Designing a minibinder against a Sphingomonas VapC toxin

The surface covered by the binder was a largely nonpolar patch of helices, bordered by loops with exposed backbone and a few charged side chains. It belonged to a VapC family toxin from a Sphingomonas type II toxin-antitoxin system.

Target sequence: MRSVDTNIVLRYILNDDPAQAEIALQILSQPCFVGLGVLMEAAWVMRSIYGLPRPSIAGALETFVAIETVRVADETGVRWAIDRFRDHGADFADMLHIVASKGASSFASFEKHLAKQAGPATPVPIERPS

Starting 68-residue minibinder: DLERRLREIRRALIRGFFEDYRRRNPDGRAEDAVREFKEEYPGFQIPPDENFDELFRRAEAELEAEAQ

Predicted complex (target, then binder):
Amino acid sequence: MRSVDTNIVLRYILNDDPAQAEIALQILSQPCFVGLGVLMEAAWVMRSIYGLPRPSIAGALETFVAIETVRVADETGVRWAIDRFRDHGADFADMLHIVASKGASSFASFEKHLAKQAGPATPVPIERPS
Amino acid sequence: DLERRLREIRRALIRGFFEDYRRRNPDGRAEDAVREFKEEYPGFQIPPDENFDELFRRAEAELEAEAQ
């Protein structure tokens, strides 16, 4: 099973280079692993470089991770992170860091609003050190 | 199956843009949202049979459901 980089994901989703998009489609026709870091970077590029709004990015990522050949480390955690990013003001990278911390007793952060952004279904309890 | 998923992704991107447009323009019209989308993303390939009015109505419904 191949692991794909951010550009493979973006060429498929955005289809802004037809030749590379066709190659990305062929790669994604076989089982592919997509790392949390790749998802994080793809979302950042879509927002910061392409200026796409949160609902566009969230919808695209939600549909992308549902593809039968696409595997992620924690599909439930990724879907949670997308939801918090779309509707609750959360930074996507922050949510994925919490997902990657599954198994820890807490996720420590100085961010004032992180616990509210993560919500009651957070995979790891949020701790704000004093 | 990937072609169907790609069409779903494209519809999700457009609907998300219309949702954002409607939030910025509470009295905005579908034709204005479509024009702005095409101006911002001129290289975005849109199927010729895409029903933008339907996508705009769905975006409005999503925004109203969020506000509930």

The binder's first helix laid Leu2, Leu6, Ile9, Leu13 and Phe17 along this patch, while its Tyr41 reached in from a loop. Nothing here was made or assayed; structures and outcomes alike were computed. Each variant was built on, and compared with, the best design so far, called the template. Replacements came in groups, so explanations involving any single one are inferences.

1. The first variant combined arginine 5 to glutamate, isoleucine 9 to methionine, glutamate 19 to aspartate and glutamate 66 to leucine; predicted binding was greatly diminished. It could not be placed reliably. Ile9 had sat among target Tyr12, Ile13, Ala60, Thr63 and Phe64, and Arg5 had hydrogen-bonded to the target's Ala66 backbone, so either change might have hurt.

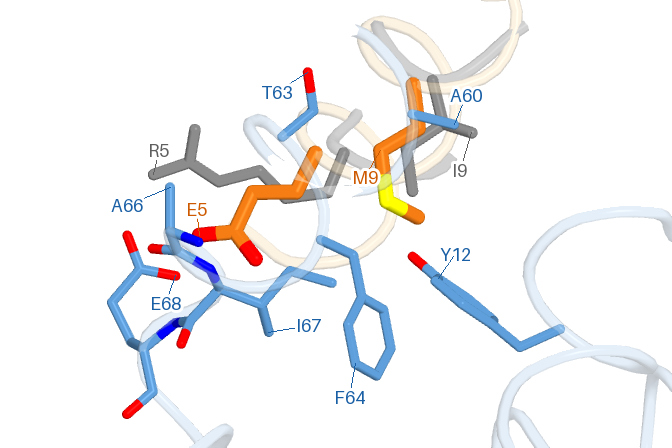
Isoleucine 9 to methionine and arginine 5 to glutamate, overlaid on the template's pose near target Tyr12 and Ile67, with old side chains gray, new ones orange and target residues blue. Throughout, dashed lines are the polar contacts of just the one model drawn; the text follows the consensus of the predictions, so the two can differ.

2. Against the target, leucine 2 to valine, glutamate 8 to proline and aspartate 20 to glycine made for a far worse predicted binder. Its position was uncertain. Leu2 had touched target Leu25, Leu28 and Ile67, which shorter valine might miss, while proline and glycine probably destabilized the helix.

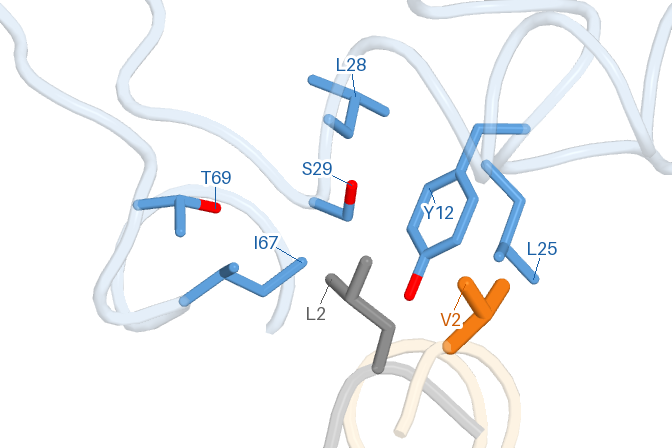
Leucine 2 to valine, overlaid on the template's pose near target Leu25, Leu28 and Ile67.

3. All told, the variant with arginine 5 to valine, alanine 12 to phenylalanine, glycine 16 to leucine and tyrosine 41 to isoleucine was predicted to bind much more weakly. No dependable complex emerged. Isoleucine lacked the hydroxyl with which Tyr41 had bonded to the backbone of target Tyr50 and Gly51, and the enlarged helix residues may have crowded the interface.

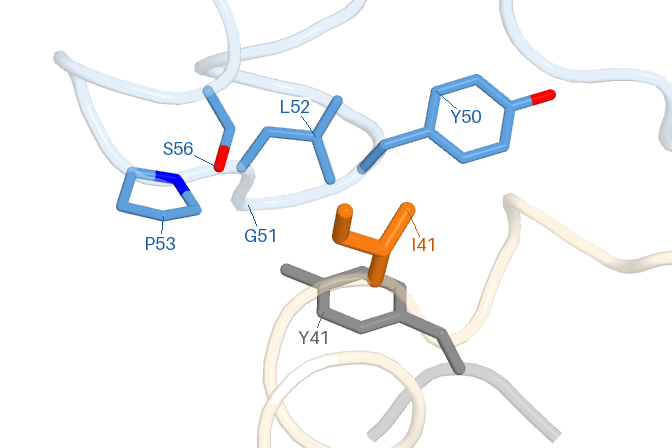
Tyrosine 41 to isoleucine beside target Tyr50, Gly51 and Leu52.

4. Consider isoleucine 9 to tyrosine, tyrosine 41 to leucine and glutamine 45 to threonine, which sharply worsened predicted binding. The new contacts could not be trusted, but the Tyr41 hydroxyl was again gone, and tyrosine was perhaps too large for the Ile9 pocket.

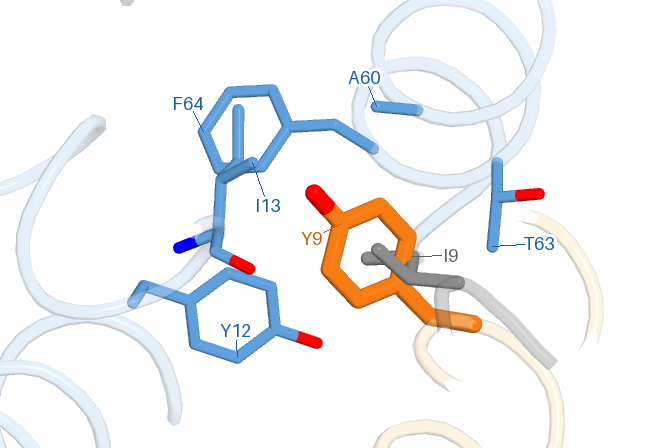
Isoleucine 9 to tyrosine among target Tyr12, Ile13 and Phe64.

5. This variant carried leucine 2 to alanine, isoleucine 9 to phenylalanine, phenylalanine 18 to tyrosine and aspartate 20 to histidine; computed binding fell steeply. It found no convincing placement. Plausibly, one nonpolar site was underfilled by Ala2 and the other overfilled by Phe9.

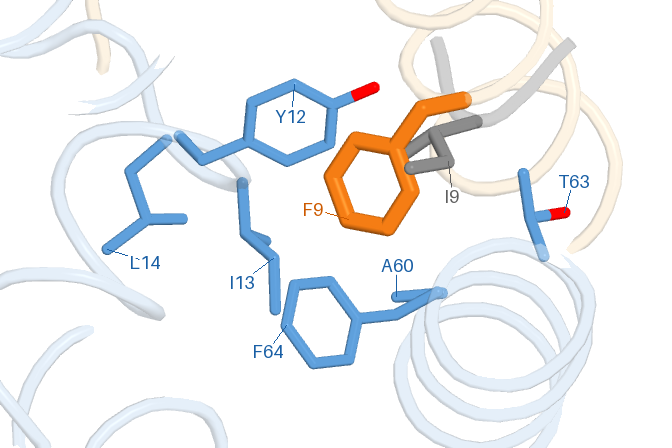
Isoleucine 9 to phenylalanine among target Tyr12, Ala60 and Phe64.

6. Against the target, glutamate 8 to aspartate, isoleucine 9 to asparagine, leucine 13 to tyrosine and phenylalanine 17 to tyrosine made for a much poorer modelled binder. The geometry remained unresolved. Polar asparagine probably suited the greasy pocket badly, and tyrosine may not have fitted where Leu13 had met target Ser56 and Ala60.

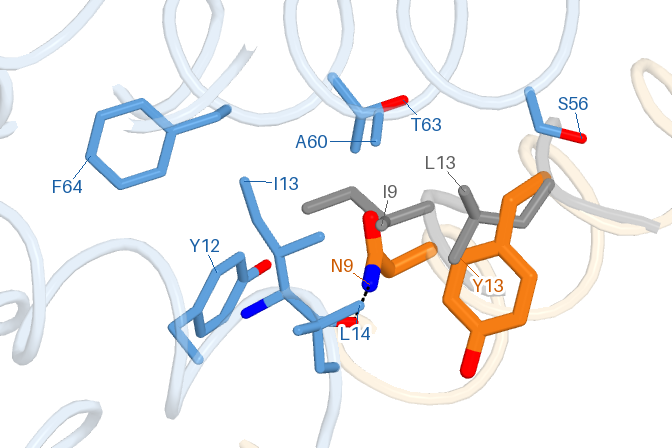
Isoleucine 9 to asparagine and leucine 13 to tyrosine near target Ile13, Ser56 and Ala60.

7. All told, the variant with glutamate 3 to arginine, leucine 6 to glutamine, phenylalanine 44 to leucine and glutamine 45 to leucine was predicted to bind far more strongly. Where Glu3 had only grazed target Leu25, Arg3 packed against it and formed a salt bridge with target Glu22. Gln6 kept leucine's contacts with target Tyr12 and added a hydrogen bond to that residue's backbone. In the binder's loop, glancing contacts became real packing, Leu44 on target Leu14 and Leu45 on target Asn15 and Pro18. Complementary charge and closer fit may both have helped, and this variant became the template.

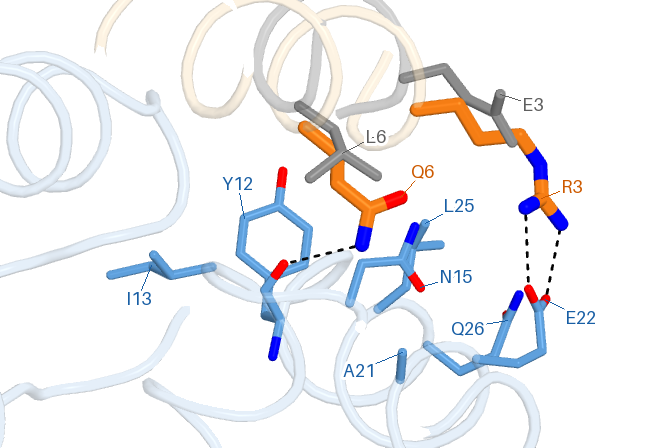
Leucine 6 to glutamine and glutamate 3 to arginine near target Tyr12, Glu22 and Leu25.

8. Consider leucine 2 to methionine, arginine 5 to alanine and isoleucine 46 to asparagine, which improved predicted binding. Met2 retained leucine's partners, and Ala5 still touched target Ile67. Ile46 had made no lasting contact, whereas Asn46 hydrogen-bonded with target Asn15 through both backbone and side chain and rested on target Pro18. Neighboring Leu45 gained a backbone hydrogen bond with target Leu14, suggesting a better seated loop. All three replacements entered the template.

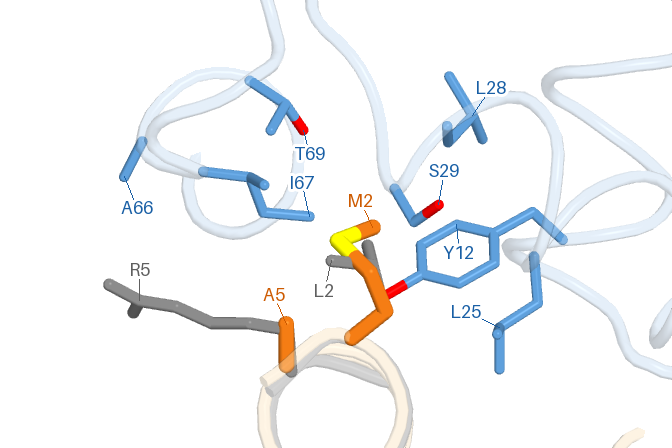
Leucine 2 to methionine and arginine 5 to alanine near target Leu25, Leu28 and Ile67.

9. This variant had methionine 2 to leucine, glutamine 6 to valine, alanine 12 to asparagine and glutamate 19 to isoleucine; predicted binding was diminished. Leu2 missed target Ile67, and Val6 could not make glutamine's side-chain bond to the target's Tyr12 backbone. New contacts, including Asn12 with target Thr63 and Ile19 with target Pro55, apparently failed to compensate.

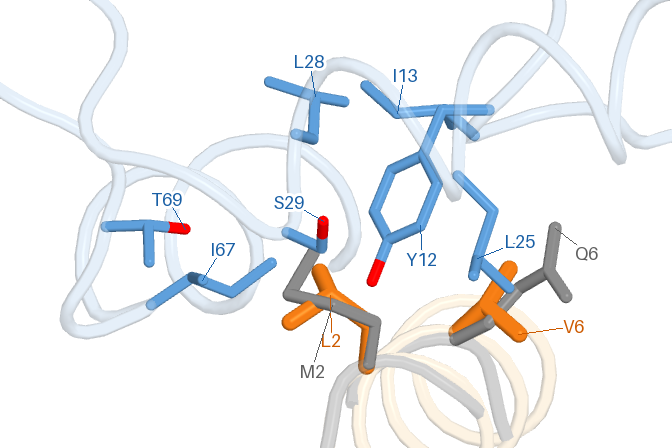
Methionine 2 to leucine and glutamine 6 to valine near target Tyr12 and Ile67.

10. Against the target, glutamate 8 to leucine, phenylalanine 17 to leucine, leucine 45 to isoleucine and asparagine 46 to leucine made for an essentially unchanged predicted binder. Leu17 covered target Pro53 as phenylalanine had. The Asn46 contacts vanished, perhaps offset by new hydrogen bonds from the Ile45 backbone to target Asn15 and from binder Arg10 to the target's Leu14 backbone. The template was kept.

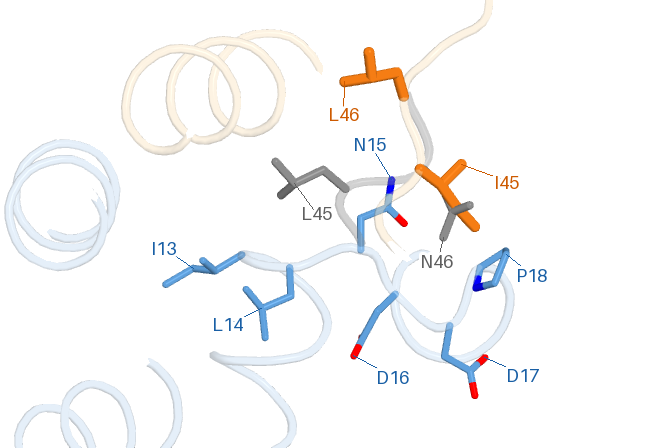
Leucine 45 to isoleucine and asparagine 46 to leucine near target Leu14, Asn15 and Pro18.

11. All told, the variant with arginine 23 to glutamate, glycine 43 to lysine and leucine 55 to phenylalanine was expected to bind more weakly. Lys43 reached target Asp16, but binder Leu13, Tyr41 and Leu44 lost packing on target Leu52, Gly51 and Tyr50, respectively. Removing flexible glycine may have shifted the loop.

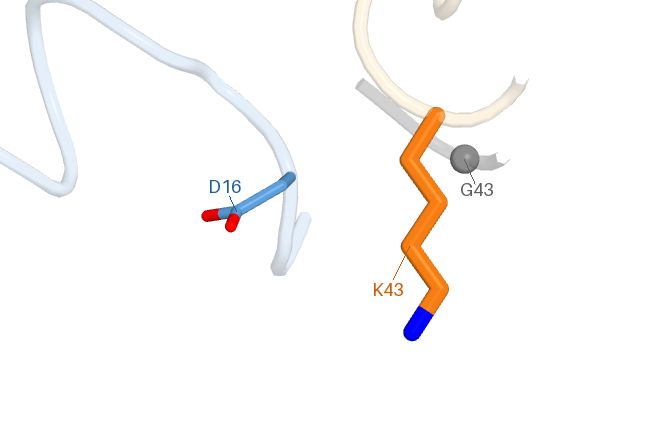
Glycine 43 to lysine beside target Asp16.

12. Consider methionine 2 to leucine, alanine 5 to arginine and leucine 13 to isoleucine, which worsened computed binding. Leu2 kept methionine's contacts, and Arg5 even gained a salt bridge with target Glu68. However, binder Ile13 no longer reached target Leu52, possibly because isoleucine branches closer to the backbone.

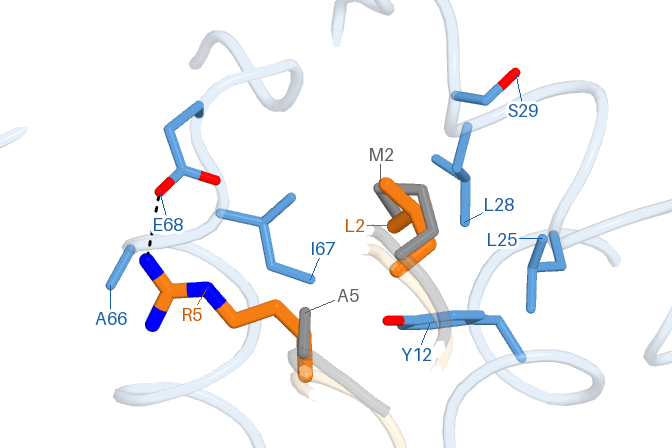
Methionine 2 to leucine and alanine 5 to arginine near target Leu25, Ile67 and Glu68.

13. This variant joined glutamine 6 to alanine, isoleucine 9 to leucine, glycine 16 to alanine and leucine 45 to glutamine; predicted binding dropped sharply. No trustworthy arrangement was found. Ala6 lacked the amide that had bonded to target Tyr12, and even a methyl group at position 16 might have crowded target Pro53, Pro55 or Ser56.

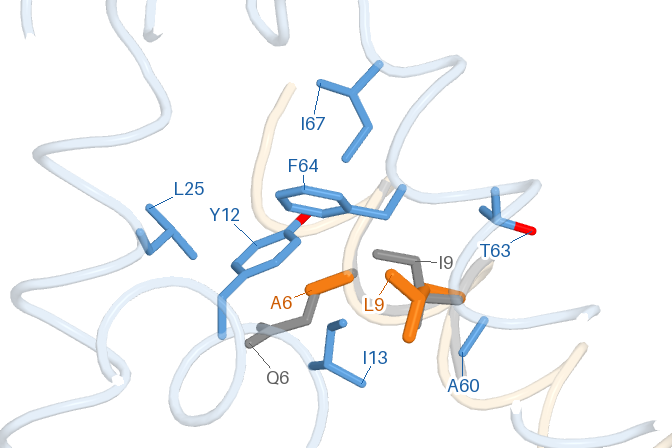
Isoleucine 9 to leucine and glutamine 6 to alanine near target Tyr12, Ile13 and Phe64.

14. Against the target, phenylalanine 17 to histidine, aspartate 20 to glycine, glycine 43 to isoleucine and proline 48 to alanine made for a far worse predicted binder. Phe17 and Asp20 had both rested on target Pro53, and neither successor did. Ile43 found target Tyr50, but Leu45 parted from target Leu14. Uncovering the nonpolar proline and disturbing the loop probably both mattered.

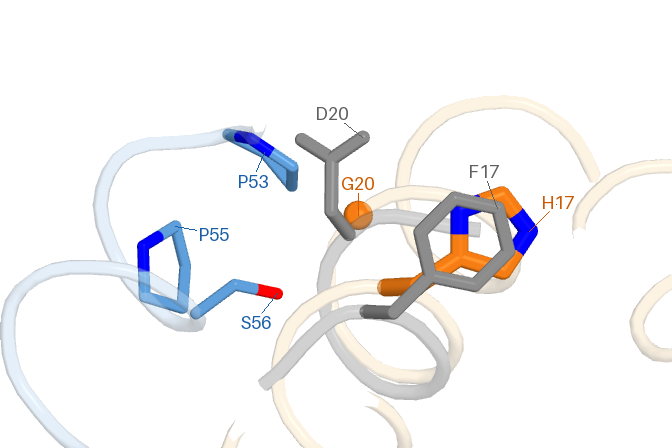
Phenylalanine 17 to histidine and aspartate 20 to glycine near target Pro53 and Ser56.

15. All told, the variant with methionine 2 to histidine, arginine 3 to asparagine and isoleucine 9 to methionine was predicted to bind more weakly. Met9 kept all of isoleucine's partners, so the likelier trouble lay at the start of the helix. There the more polar His2 retained only target Leu25, and neutral Asn3 lost the salt bridge with target Glu22.

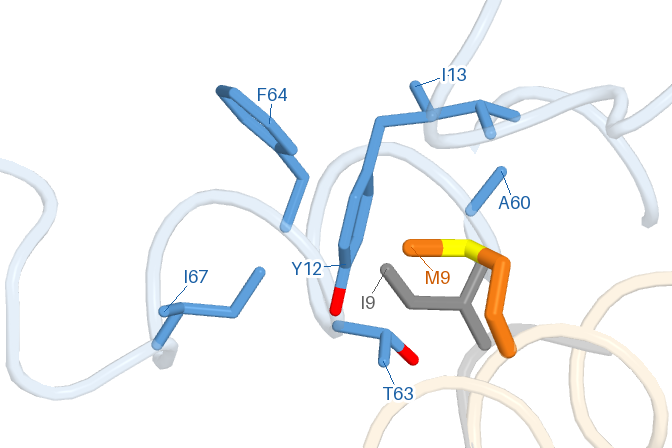
Isoleucine 9 to methionine among target Tyr12, Thr63 and Phe64.

16. Consider isoleucine 9 to leucine, alanine 12 to leucine, leucine 13 to tyrosine and asparagine 46 to histidine, which greatly worsened modelled binding. Leu9 missed target Phe64, and His46 lost the hydrogen bonds with target Asn15. Tyr13, perhaps too bulky for leucine's place among target Leu52, Ser56 and Ala60, contacted target Leu14 instead.

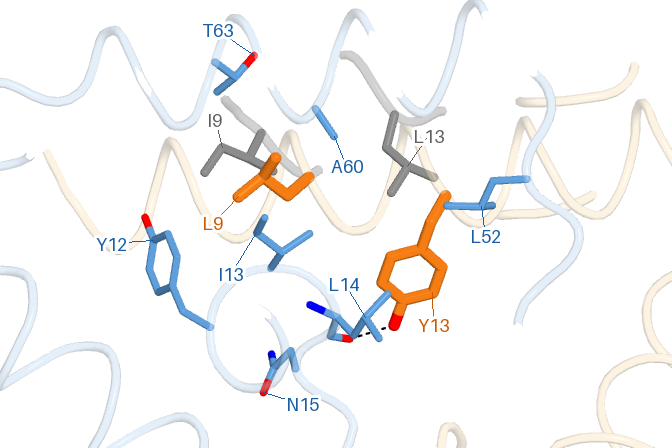
Isoleucine 9 to leucine and leucine 13 to tyrosine near target Leu14, Leu52 and Ala60.

17. This variant carried leucine 13 to isoleucine, glutamate 39 to arginine and glycine 43 to histidine; expected binding was diminished. As in variant 12, binder Ile13 fell short of target Leu52. Arg39 and His43 gained no contacts, while Leu44 and Leu45 lost target Tyr50 and Leu14, again suggesting that the loop preferred glycine.

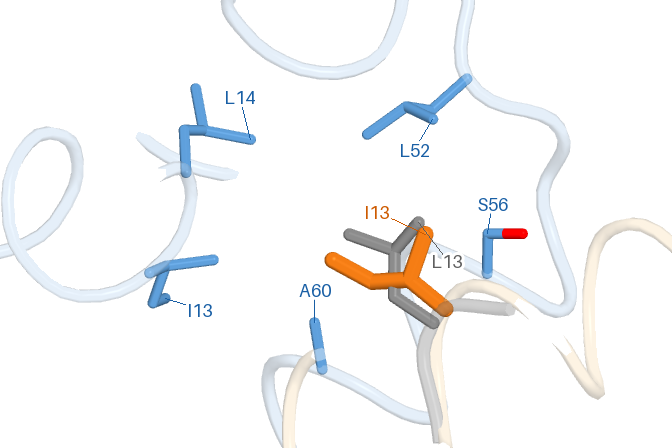
Leucine 13 to isoleucine among target Leu52, Ser56 and Ala60.

18. Against the target, isoleucine 9 to alanine, arginine 23 to lysine and leucine 45 to valine made for a worse predicted binder. Ala9 touched only target Thr63, and Val45 lost its hold on target Leu14. Both side chains were probably too short to fill their sites.

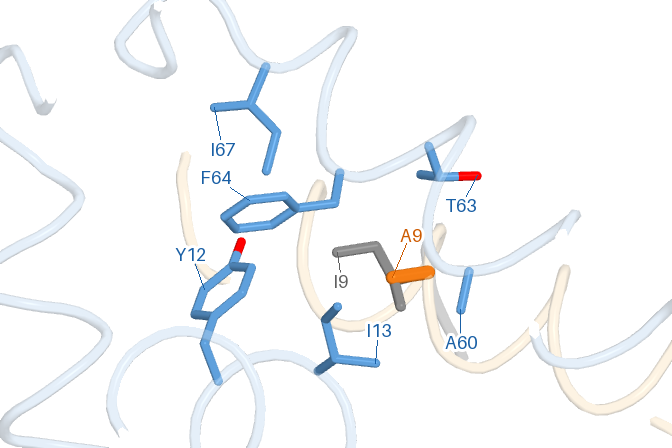
Isoleucine 9 to alanine among target Tyr12, Thr63 and Phe64.

The best design overall was variant 8, which included the replacements of variant 7. It differed from the start at Met2, Arg3, Ala5, Gln6, Leu44, Leu45 and Asn46, and was predicted to bind far better, through a confidently modelled interface.

Final sequence: DMRRAQREIRRALIRGFFEDYRRRNPDGRAEDAVREFKEEYPGLLNPPDENFDELFRRAEAELEAEAQ

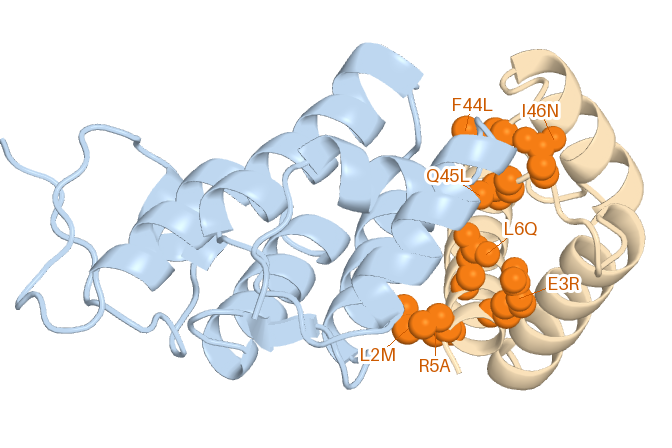
The final complex, with the target pale blue, the binder pale orange and side chains that differ from the start as orange spheres.

For this target, the predictions favored an aliphatic ridge along the binder's first helix: Met2 against target Leu25, Leu28 and Ile67, Ile9 between target Tyr12 and Phe64, and Leu13 reaching target Leu52. Beside it they favored a positive Arg3 opposite target Glu22, a Gln6 amide for the target's Tyr12 backbone, and phenylalanine or leucine at position 17 over target Pro53. In the binder's loop they favored the Tyr41 hydroxyl, flexible Gly43 and leucines at 44 and 45 around target Leu14. Asn46 suited target Asn15, although other contacts seemed able to stand in for it.

With no replacement examined alone, the predictions argued against resizing or reshaping binder positions 9 and 13, enlarging Ala12 or Gly16, adding proline or glycine to the first helix, and removing the polar groups at positions 3, 6 and 41.